Engineer: The target is a DUF1801 domain-containing protein from Erysipelothrix.

Target sequence: MNPFTTPEIENVYAHYDQQSYAILQEIRTRIYELAAMNDQVGTIEESLKWGQPSYATVRPKSGTPIRLDVFDEQHVGIFVSCQSNLIERLRQIYGYDLEFSKNRAIVLAKNKPLNFTVLDDCLMRALTYHNT

Starting minibinder sequence: MSAAAERRLRRRLVRRIIRYALRLLQAARRGGADPQDVRYLMRLVRYLFRNYPKMTNAELANEVRILIVLVKLVLRYARRRRRRRRRRRRRRRR

Predicted complex (target, then binder):
């Protein structure tokens, strides 16, 4: 269990609708779990960026920050920097399995089962983005 | 080390990792892993096999690490689902 770093972050999560909260909390849990299973991933630093929960790696800075938020009424999003080529690479591997928005997001429907094996791969590639 | 010796070493490493990953995936299947999860990880195994000659050493090490972690996670979650199903079946029989 990873408690929220600040009450402000907890408040952001508390204001999501129930379905979005459940999905985003599971993704948050997996970010910490993946980091714990791979010693090449730096320590997870949780913060708010543009009002969105953000998960960066520090000591070392092994990956690119991951931000979580709703995307629209029917979707949540996993957001990464549009300056990275991460979404482009993931689309080549998972373009038929996942929906992507431009070069900045993985888009997940709230009303469909999520494939967390594919999602874990995507998260881990973000968390190790600078290891190559 | 010569370029030829390095290529042989990299091939041996990749073959060992693929054999290990396949053994873990077979165990996960027998343990009740979702066939979709196994199929996705098999795609990553094939990707590694096809692409490792084009990778730098840092890229290869990272790809191998990611593959092994993901395979272990699939096995872990399959074990969790099996334990939950056993508890539900025991409750229904009582």
């Amino acid at each position: 269990m990873n408690p929220f770093t600040t009450p402000e972050i907890e408040n952001v999560y508390a204001h999501y609708d129930q379905q979005s909260y459940a999905i985003l909390q599971e993704i948050r849990t997996r970010i910490y779990e993946l980091a714990a299973m791979n010693d090449q991933v730096g320590t997870i630093e949780e913060s708010l960026k543009w009002g969105q929960p953000s998960y960066a790696t520090v000591r070392p800075k092994s990956g690119t920050p991951i931000r979580l938020d709703v995307f629209d009424e029917q979707h949540v999003g996993i957001f990464v920097s549009c300056q990275s080529n991460l979404i482009e690479r993931l689309r080549q591997i998972y373009g038929y399995d996942l929906e992507f928005s431009k070069n900045r997001a993985i888009v997940l429907a709230k009303n469909k089962p999520l494939n967390f094996t594919v999602l874990d791969d995507c998260l881990m590639r973000a968390l190790t983005y600078h290891n190559t | 080390m010569s370029a030829a010796a390095e290529r042989r070493l990299r091939r041996r490493l990749v073959r060992r990792i693929i054999r290990y990953a396949l053994r873990l995936l077979q165990a996960a299947r027998r343990g009740g892993a979702d066939p979709q999860d196994v199929r996705y990880l098999m795609r990553l195994v094939r990707y590694l096999f096809r692409n490792y000659p084009k990778m730098t050493n840092a890229e290869l090490a990272n790809e191998v690490r990611i593959l092994i972690v993901l395979v272990k996670l699939v096995l872990r979650y399959a074990r969790r689902r099996r334990r939950r199903r056993r508890r539900r079946r025991r409750r229904r029989r009582r």

Every structure and binding outcome here is predicted from models of the complex, not measured.

The first step is I66Y. The binder's Ile66, in helix 3, packs against the target's Met124 and Arg125. What does tyrosine do there?

Analyst: The modelled interface deteriorates sharply. Tyr66 keeps Arg125 and hydrogen-bonds to the target's Thr128, but loses Met124, and contacts shift elsewhere. The ring is probably too bulky to sit where isoleucine does, so the starting design stays.

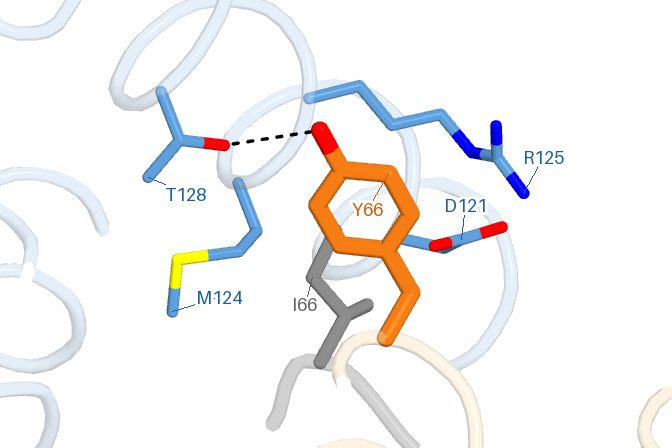
I66Y beside the target's Met124, Arg125 and Thr128, with the old side chain gray, the new one orange and target residues blue. In every panel, a dashed line is a polar contact in that particular model; the discussion ignores those that don't recur across predictions.

Engineer: What about R43E? The binder's Arg43, in helix 2, forms a salt bridge with the target's Asp97 and a hydrogen bond to the backbone of Ile93.

Analyst: The modelled interface improves, making this the best design so far. Glu43 gives up both bonds and rests against the target's Tyr94. Perhaps the link to Asp97 holds helix 2 in a less favorable position, and releasing it allows a better fit.

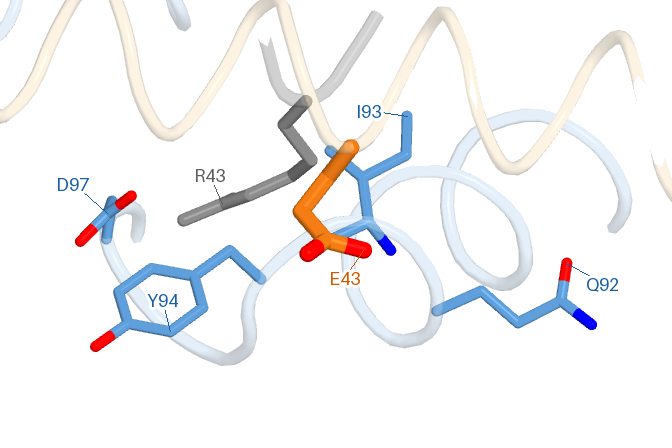
R43E with the target's Gln92, Ile93, Tyr94 and Asp97.

Engineer: With Glu43 carried forward, the next substitution is L70K. The binder's Leu70, in helix 3, lies against the target's Asp120 and Asp121.

Analyst: That brings a large deterioration, and the binder's placement becomes too uncertain to read contacts from. Although the aspartates look like partners for lysine, this position probably needs nonpolar packing, and burying a charge is costly.

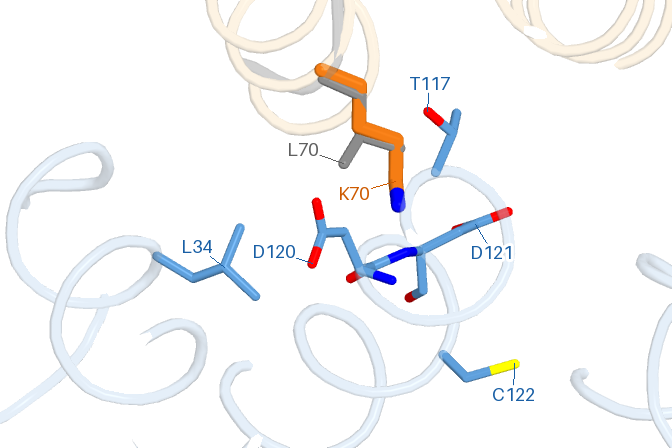
L70K laid onto the earlier design's pose, near the target's Leu34, Thr117, Asp120 and Asp121.

Engineer: And L70V, at that same leucine against the target's aspartates?

Analyst: The modelled interface deteriorates, though less than with lysine. Val70 touches both aspartates and the target's Thr117, while the binder's Tyr40 moves from Thr117 and Asp121 toward Asp97 and Asn115. The shorter side chain may fill the space less well, so leucine stays.

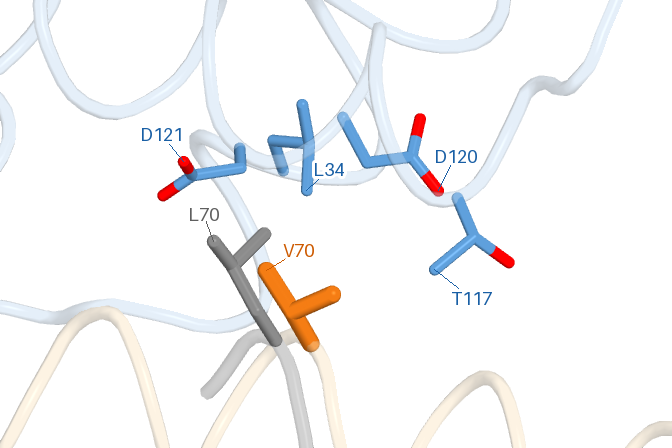
L70V among the target's Leu34, Thr117, Asp120 and Asp121.

Engineer: The binder's Asn62, also in helix 3, hydrogen-bonds to the target's Thr128 and touches Thr132. How does N62H fare?

Analyst: It makes the modelled interface deteriorate. His62 contacts both threonines, but the hydrogen bond to Thr128 disappears. Asparagine's small amide likely has a bonding geometry that the ring cannot match.

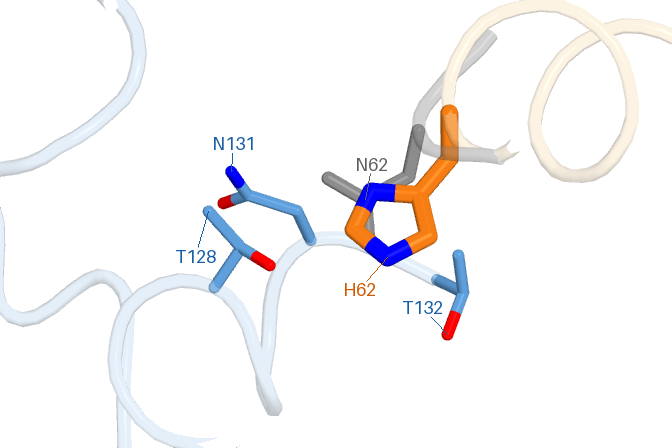
N62H with the target's Thr128, Asn131 and Thr132.

Engineer: Back at the binder's Ile66, against the target's Met124 and Arg125, what happens with I66V?

Analyst: The modelled interface deteriorates. Val66 holds on to Met124 but no longer reaches Arg125. Tyrosine and valine each lose a different partner, which suggests isoleucine has the size and shape to span both.

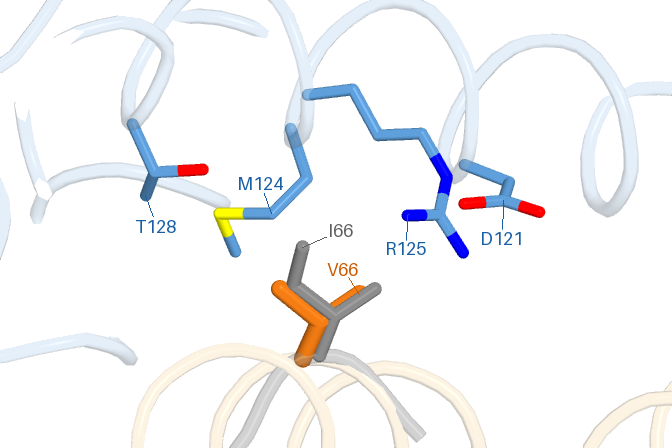
I66V near the target's Asp121, Met124, Arg125 and Thr128.

Engineer: Next is Q36K, in helix 2. The binder's Gln36 hydrogen-bonds to the target's Asn115 in the starting design, but has no lasting contact in the best design so far.

Analyst: The modelled interface is essentially unchanged. Lys36 finds no regular partner either, so it probably faces solvent, where either polar side chain is comfortable. Glutamine is retained.

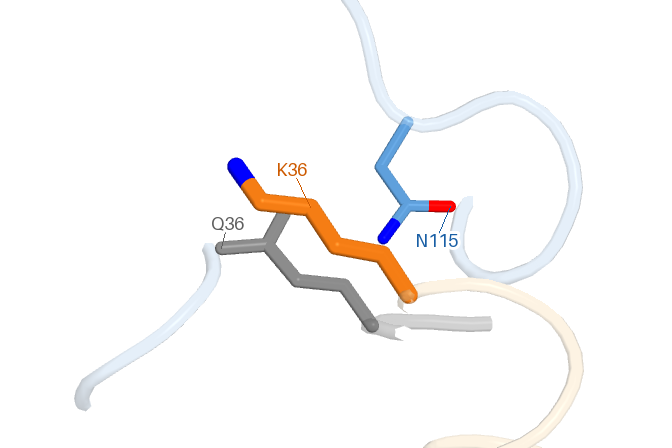
Q36K and the target's Asn115.

Engineer: The binder's Leu73, in helix 3, nestles against the target's Glu33, Leu34 and Met37. What does L73F give?

Analyst: A deterioration of the modelled interface. Phe73 keeps those neighbors and adds the target's Asp120, but the binder's Arg76 loses its salt bridge to Glu33. The larger ring may nudge the helix out of place, so the extra contact need not mean a better fit.

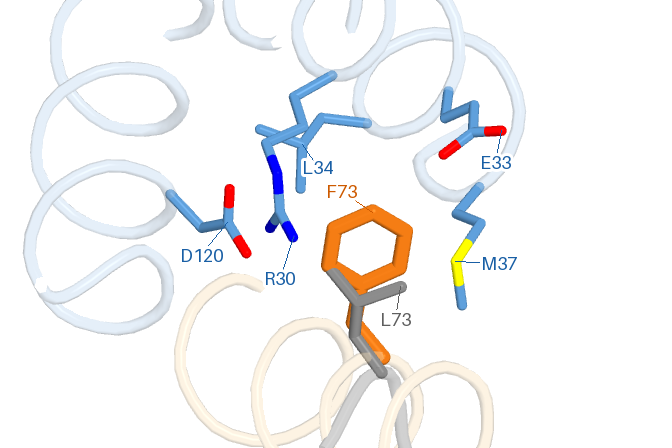
L73F with the target's Arg30, Glu33, Leu34, Met37 and Asp120.

Engineer: How about L41H? The binder's Leu41, in helix 2, touches the target's Thr117.

Analyst: With this substitution the modelled interface improves, and it becomes the best design so far. His41 still touches Thr117. The binder's Tyr40 leaves the target's Asp121 for Asp97 and Asn115, and the binder's Leu44 now packs on Asp121. A polar ring may suit the threonine's surroundings and help helix 2 settle. Tyr40 moves similarly with L70V, so its shift alone cannot explain the gain.

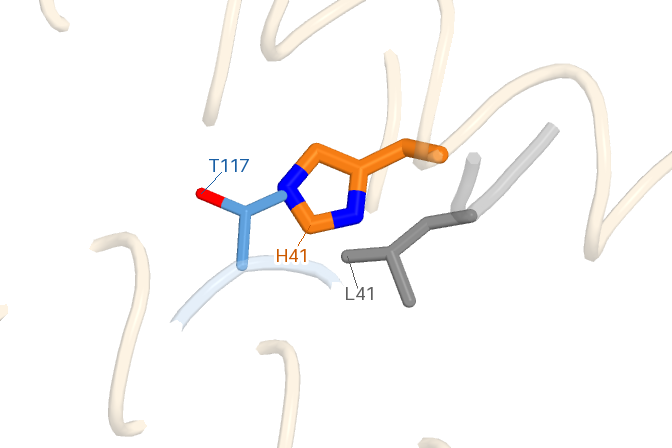
L41H beside the target's Thr117.

Engineer: Now with Glu43 and His41 in place, consider D37A. The binder's Asp37, in helix 2, packs against the target's Thr117 and hydrogen-bonds to it.

Analyst: The modelled interface deteriorates. Ala37 still touches the threonine, but its methyl group cannot accept a hydrogen bond. The binder's Leu44 also loses the target's Ile93 and Asp121, suggesting that the aspartate helps anchor the helix.

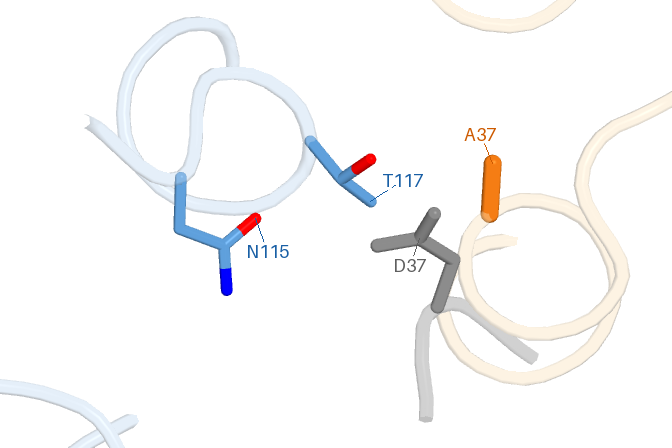
D37A with the target's Asn115 and Thr117.

Engineer: The binder's Glu59, in helix 3, rests against the target's Thr132. What follows from E59Q?

Analyst: The modelled interface deteriorates heavily. Gln59 keeps that contact, while the binder's Tyr40 loses the target's Asn115, and its Leu44 loses Ile93 and Asp121. The local contact doesn't explain this. The side chains are similar in shape, so the negative charge may matter in this arginine-rich binder.

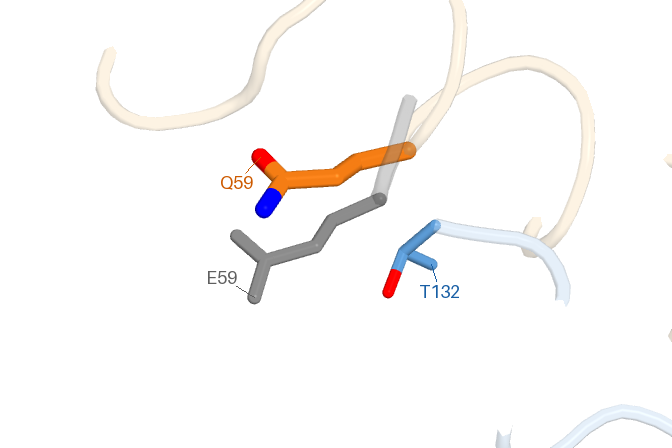
E59Q next to the target's Thr132.

Engineer: What about R88A? The binder's Arg88, in the arginine run ending helix 3, makes no consistent contact with the target.

Analyst: There is a large deterioration. Ala88 is also clear of the target, yet the binder's Tyr40, His41 and Leu44 lose packing contacts. Nothing at position 88 accounts for that, so any effect is presumably indirect.

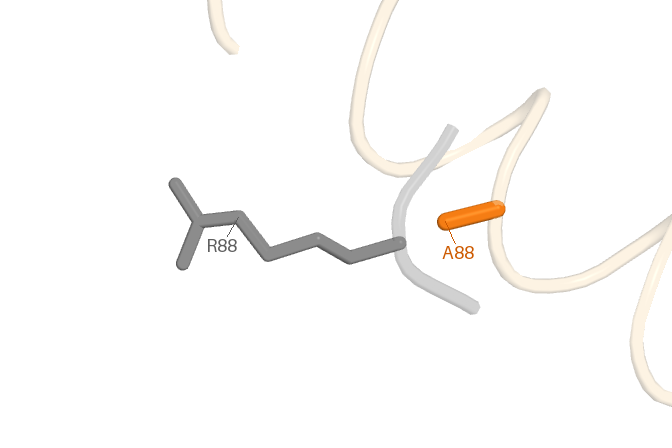
R88A, with no target residue close enough to be drawn.

Engineer: The binder's Arg76, in helix 3, forms a salt bridge with the target's Glu33 and lies along Met37. What does R76L change?

Analyst: The modelled interface holds about level, and arginine stays. Leu76 keeps neither contact, so this salt bridge appears dispensable, as exposed ones often are. That also suggests its loss is not the main trouble with L73F.

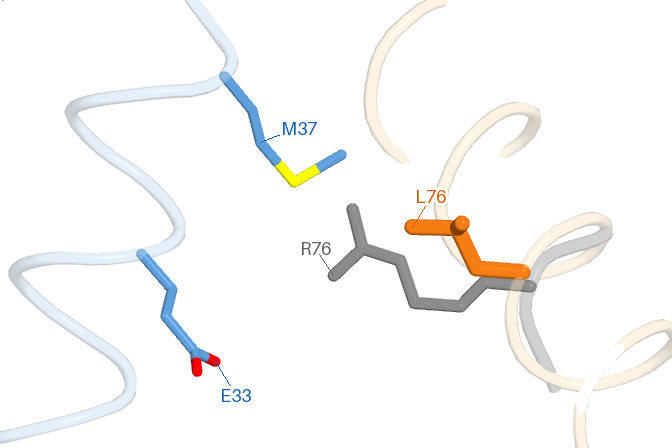
R76L with the target's Glu33 and Met37.

Engineer: Then E43K. The binder's Glu43 now only grazes the target's Ile93, Tyr94 and Asp97.

Analyst: The modelled interface deteriorates steeply. Lys43 makes a salt bridge with Asp97, but the binder's Leu44 loses its packing and its Tyr47 loses a hydrogen bond to the target's Arg89. Arginine and lysine both pair with Asp97 and both fare worse than glutamate, supporting the idea that this pairing compromises the fit of helix 2.

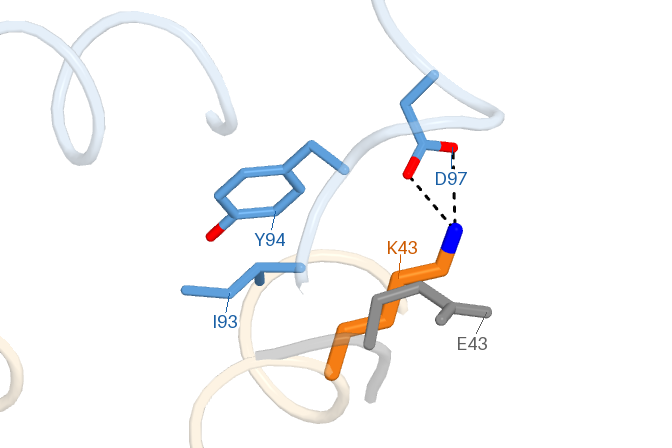
E43K near the target's Ile93, Tyr94 and Asp97.

Engineer: The binder's Ala21, in helix 1, has no stable contact with the target. How does A21I turn out?

Analyst: It causes a severe deterioration of the modelled interface. Ile21 stays off the target too, but the binder's Tyr40 swings from the target's Asp97 and Asn115 toward Tyr94 and Asp121, and its His41 loses Thr117. The added bulk might disturb how the binder's own helices pack, though the contacts don't establish that.

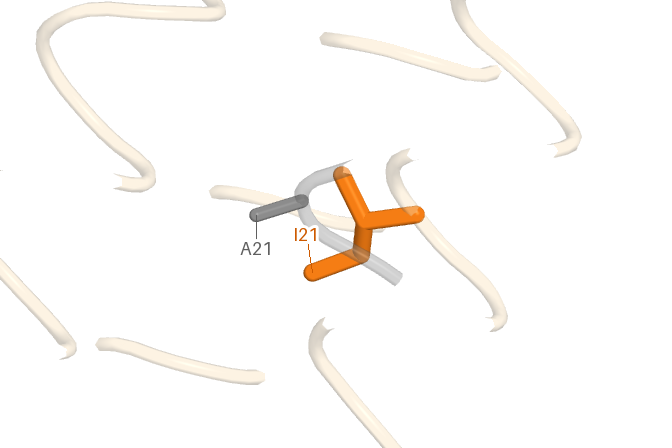
A21I with the old binder laid onto the new pose and no target residue close enough to be drawn.

Engineer: And K72V? The binder's Lys72, in helix 3, leans on the target's Met37.

Analyst: The modelled interface stays much the same, so lysine is kept. Val72 also touches Met37. The contact probably relies on lysine's hydrocarbon stem, which valine can stand in for.

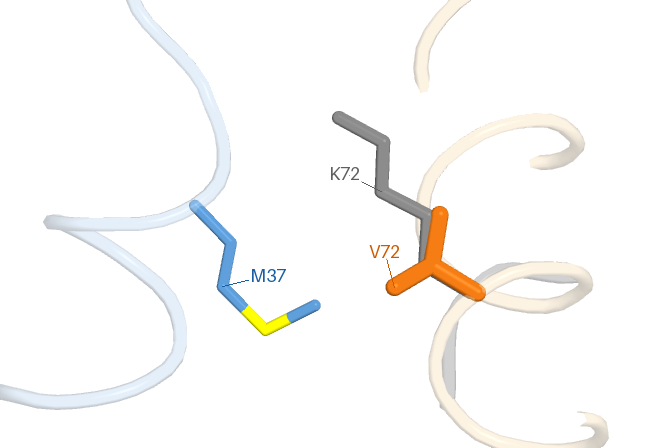
K72V beside the target's Met37.

Engineer: The binder's Tyr40, in helix 2, packs against the target's Asp97, Asn115, Thr117 and Val118. What comes of Y40F?

Analyst: The modelled interface deteriorates greatly. Phe40 keeps Thr117 and Val118 but trades Asp97 and Asn115 for Tyr94, while the binder's His41 and Leu44 lose their contacts. Only the hydroxyl is removed, so it likely keeps the ring oriented toward these polar neighbors, even without a persistent hydrogen bond.

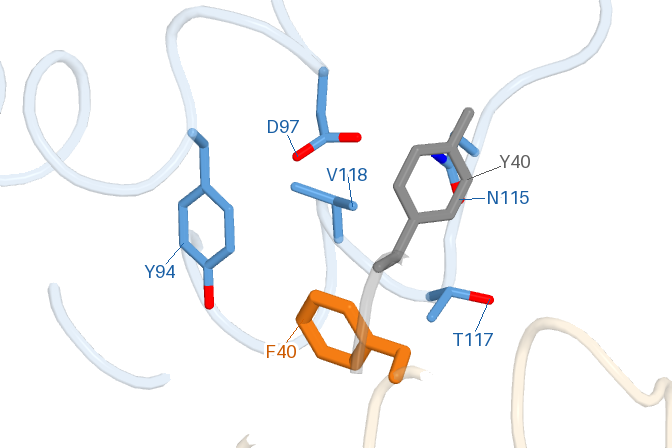
Y40F among the target's Tyr94, Asp97, Asn115, Thr117 and Val118.

Engineer: Which design is best overall?

Analyst: The one carrying R43E and L41H. Its modelled interface is confidently predicted and improves on the start.

Final sequence: MSAAAERRLRRRLVRRIIRYALRLLQAARRGGADPQDVRYHMELVRYLFRNYPKMTNAELANEVRILIVLVKLVLRYARRRRRRRRRRRRRRRR

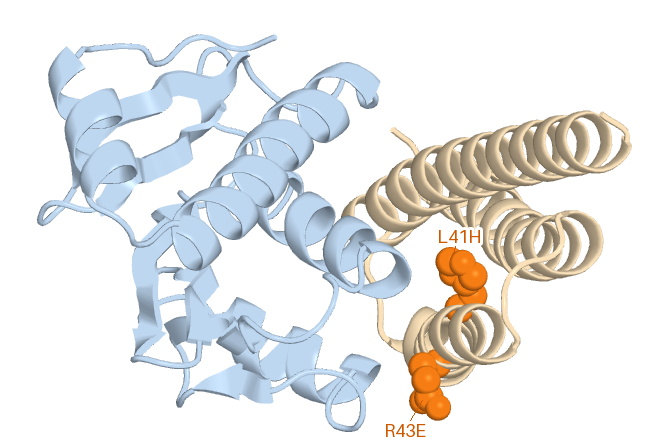
The whole final complex, with the target pale blue, the binder pale orange and the side chains at R43E and L41H as orange spheres.

Engineer: What does this target want from a binder?

Analyst: On the binder's helix 3, the predictions favor medium-sized aliphatic side chains: Ile66 against the target's Met124 and Arg125, Leu70 against Asp120 and Asp121, and Leu73 against Met37. They also favor the binder's Asn62 hydrogen-bonding to Thr128, and an acidic residue at 59.

On helix 2, they favor polar groups: the binder's Asp37 and His41 at the target's Thr117, Tyr40 with its hydroxyl near Asp97 and Asn115, and glutamate at 43. The binder's Leu44 and Tyr47 also contact the target, though neither is varied here. Positions 36, 72 and 76 tolerate the substitutions tried.

The predictions argue against aromatic rings at binder positions 66 and 73, shortening 66 or 70, and a positive charge at 43 or 70, however inviting the target's aspartates look. They also favor keeping the binder's Ala21 and Arg88, although neither touches the target.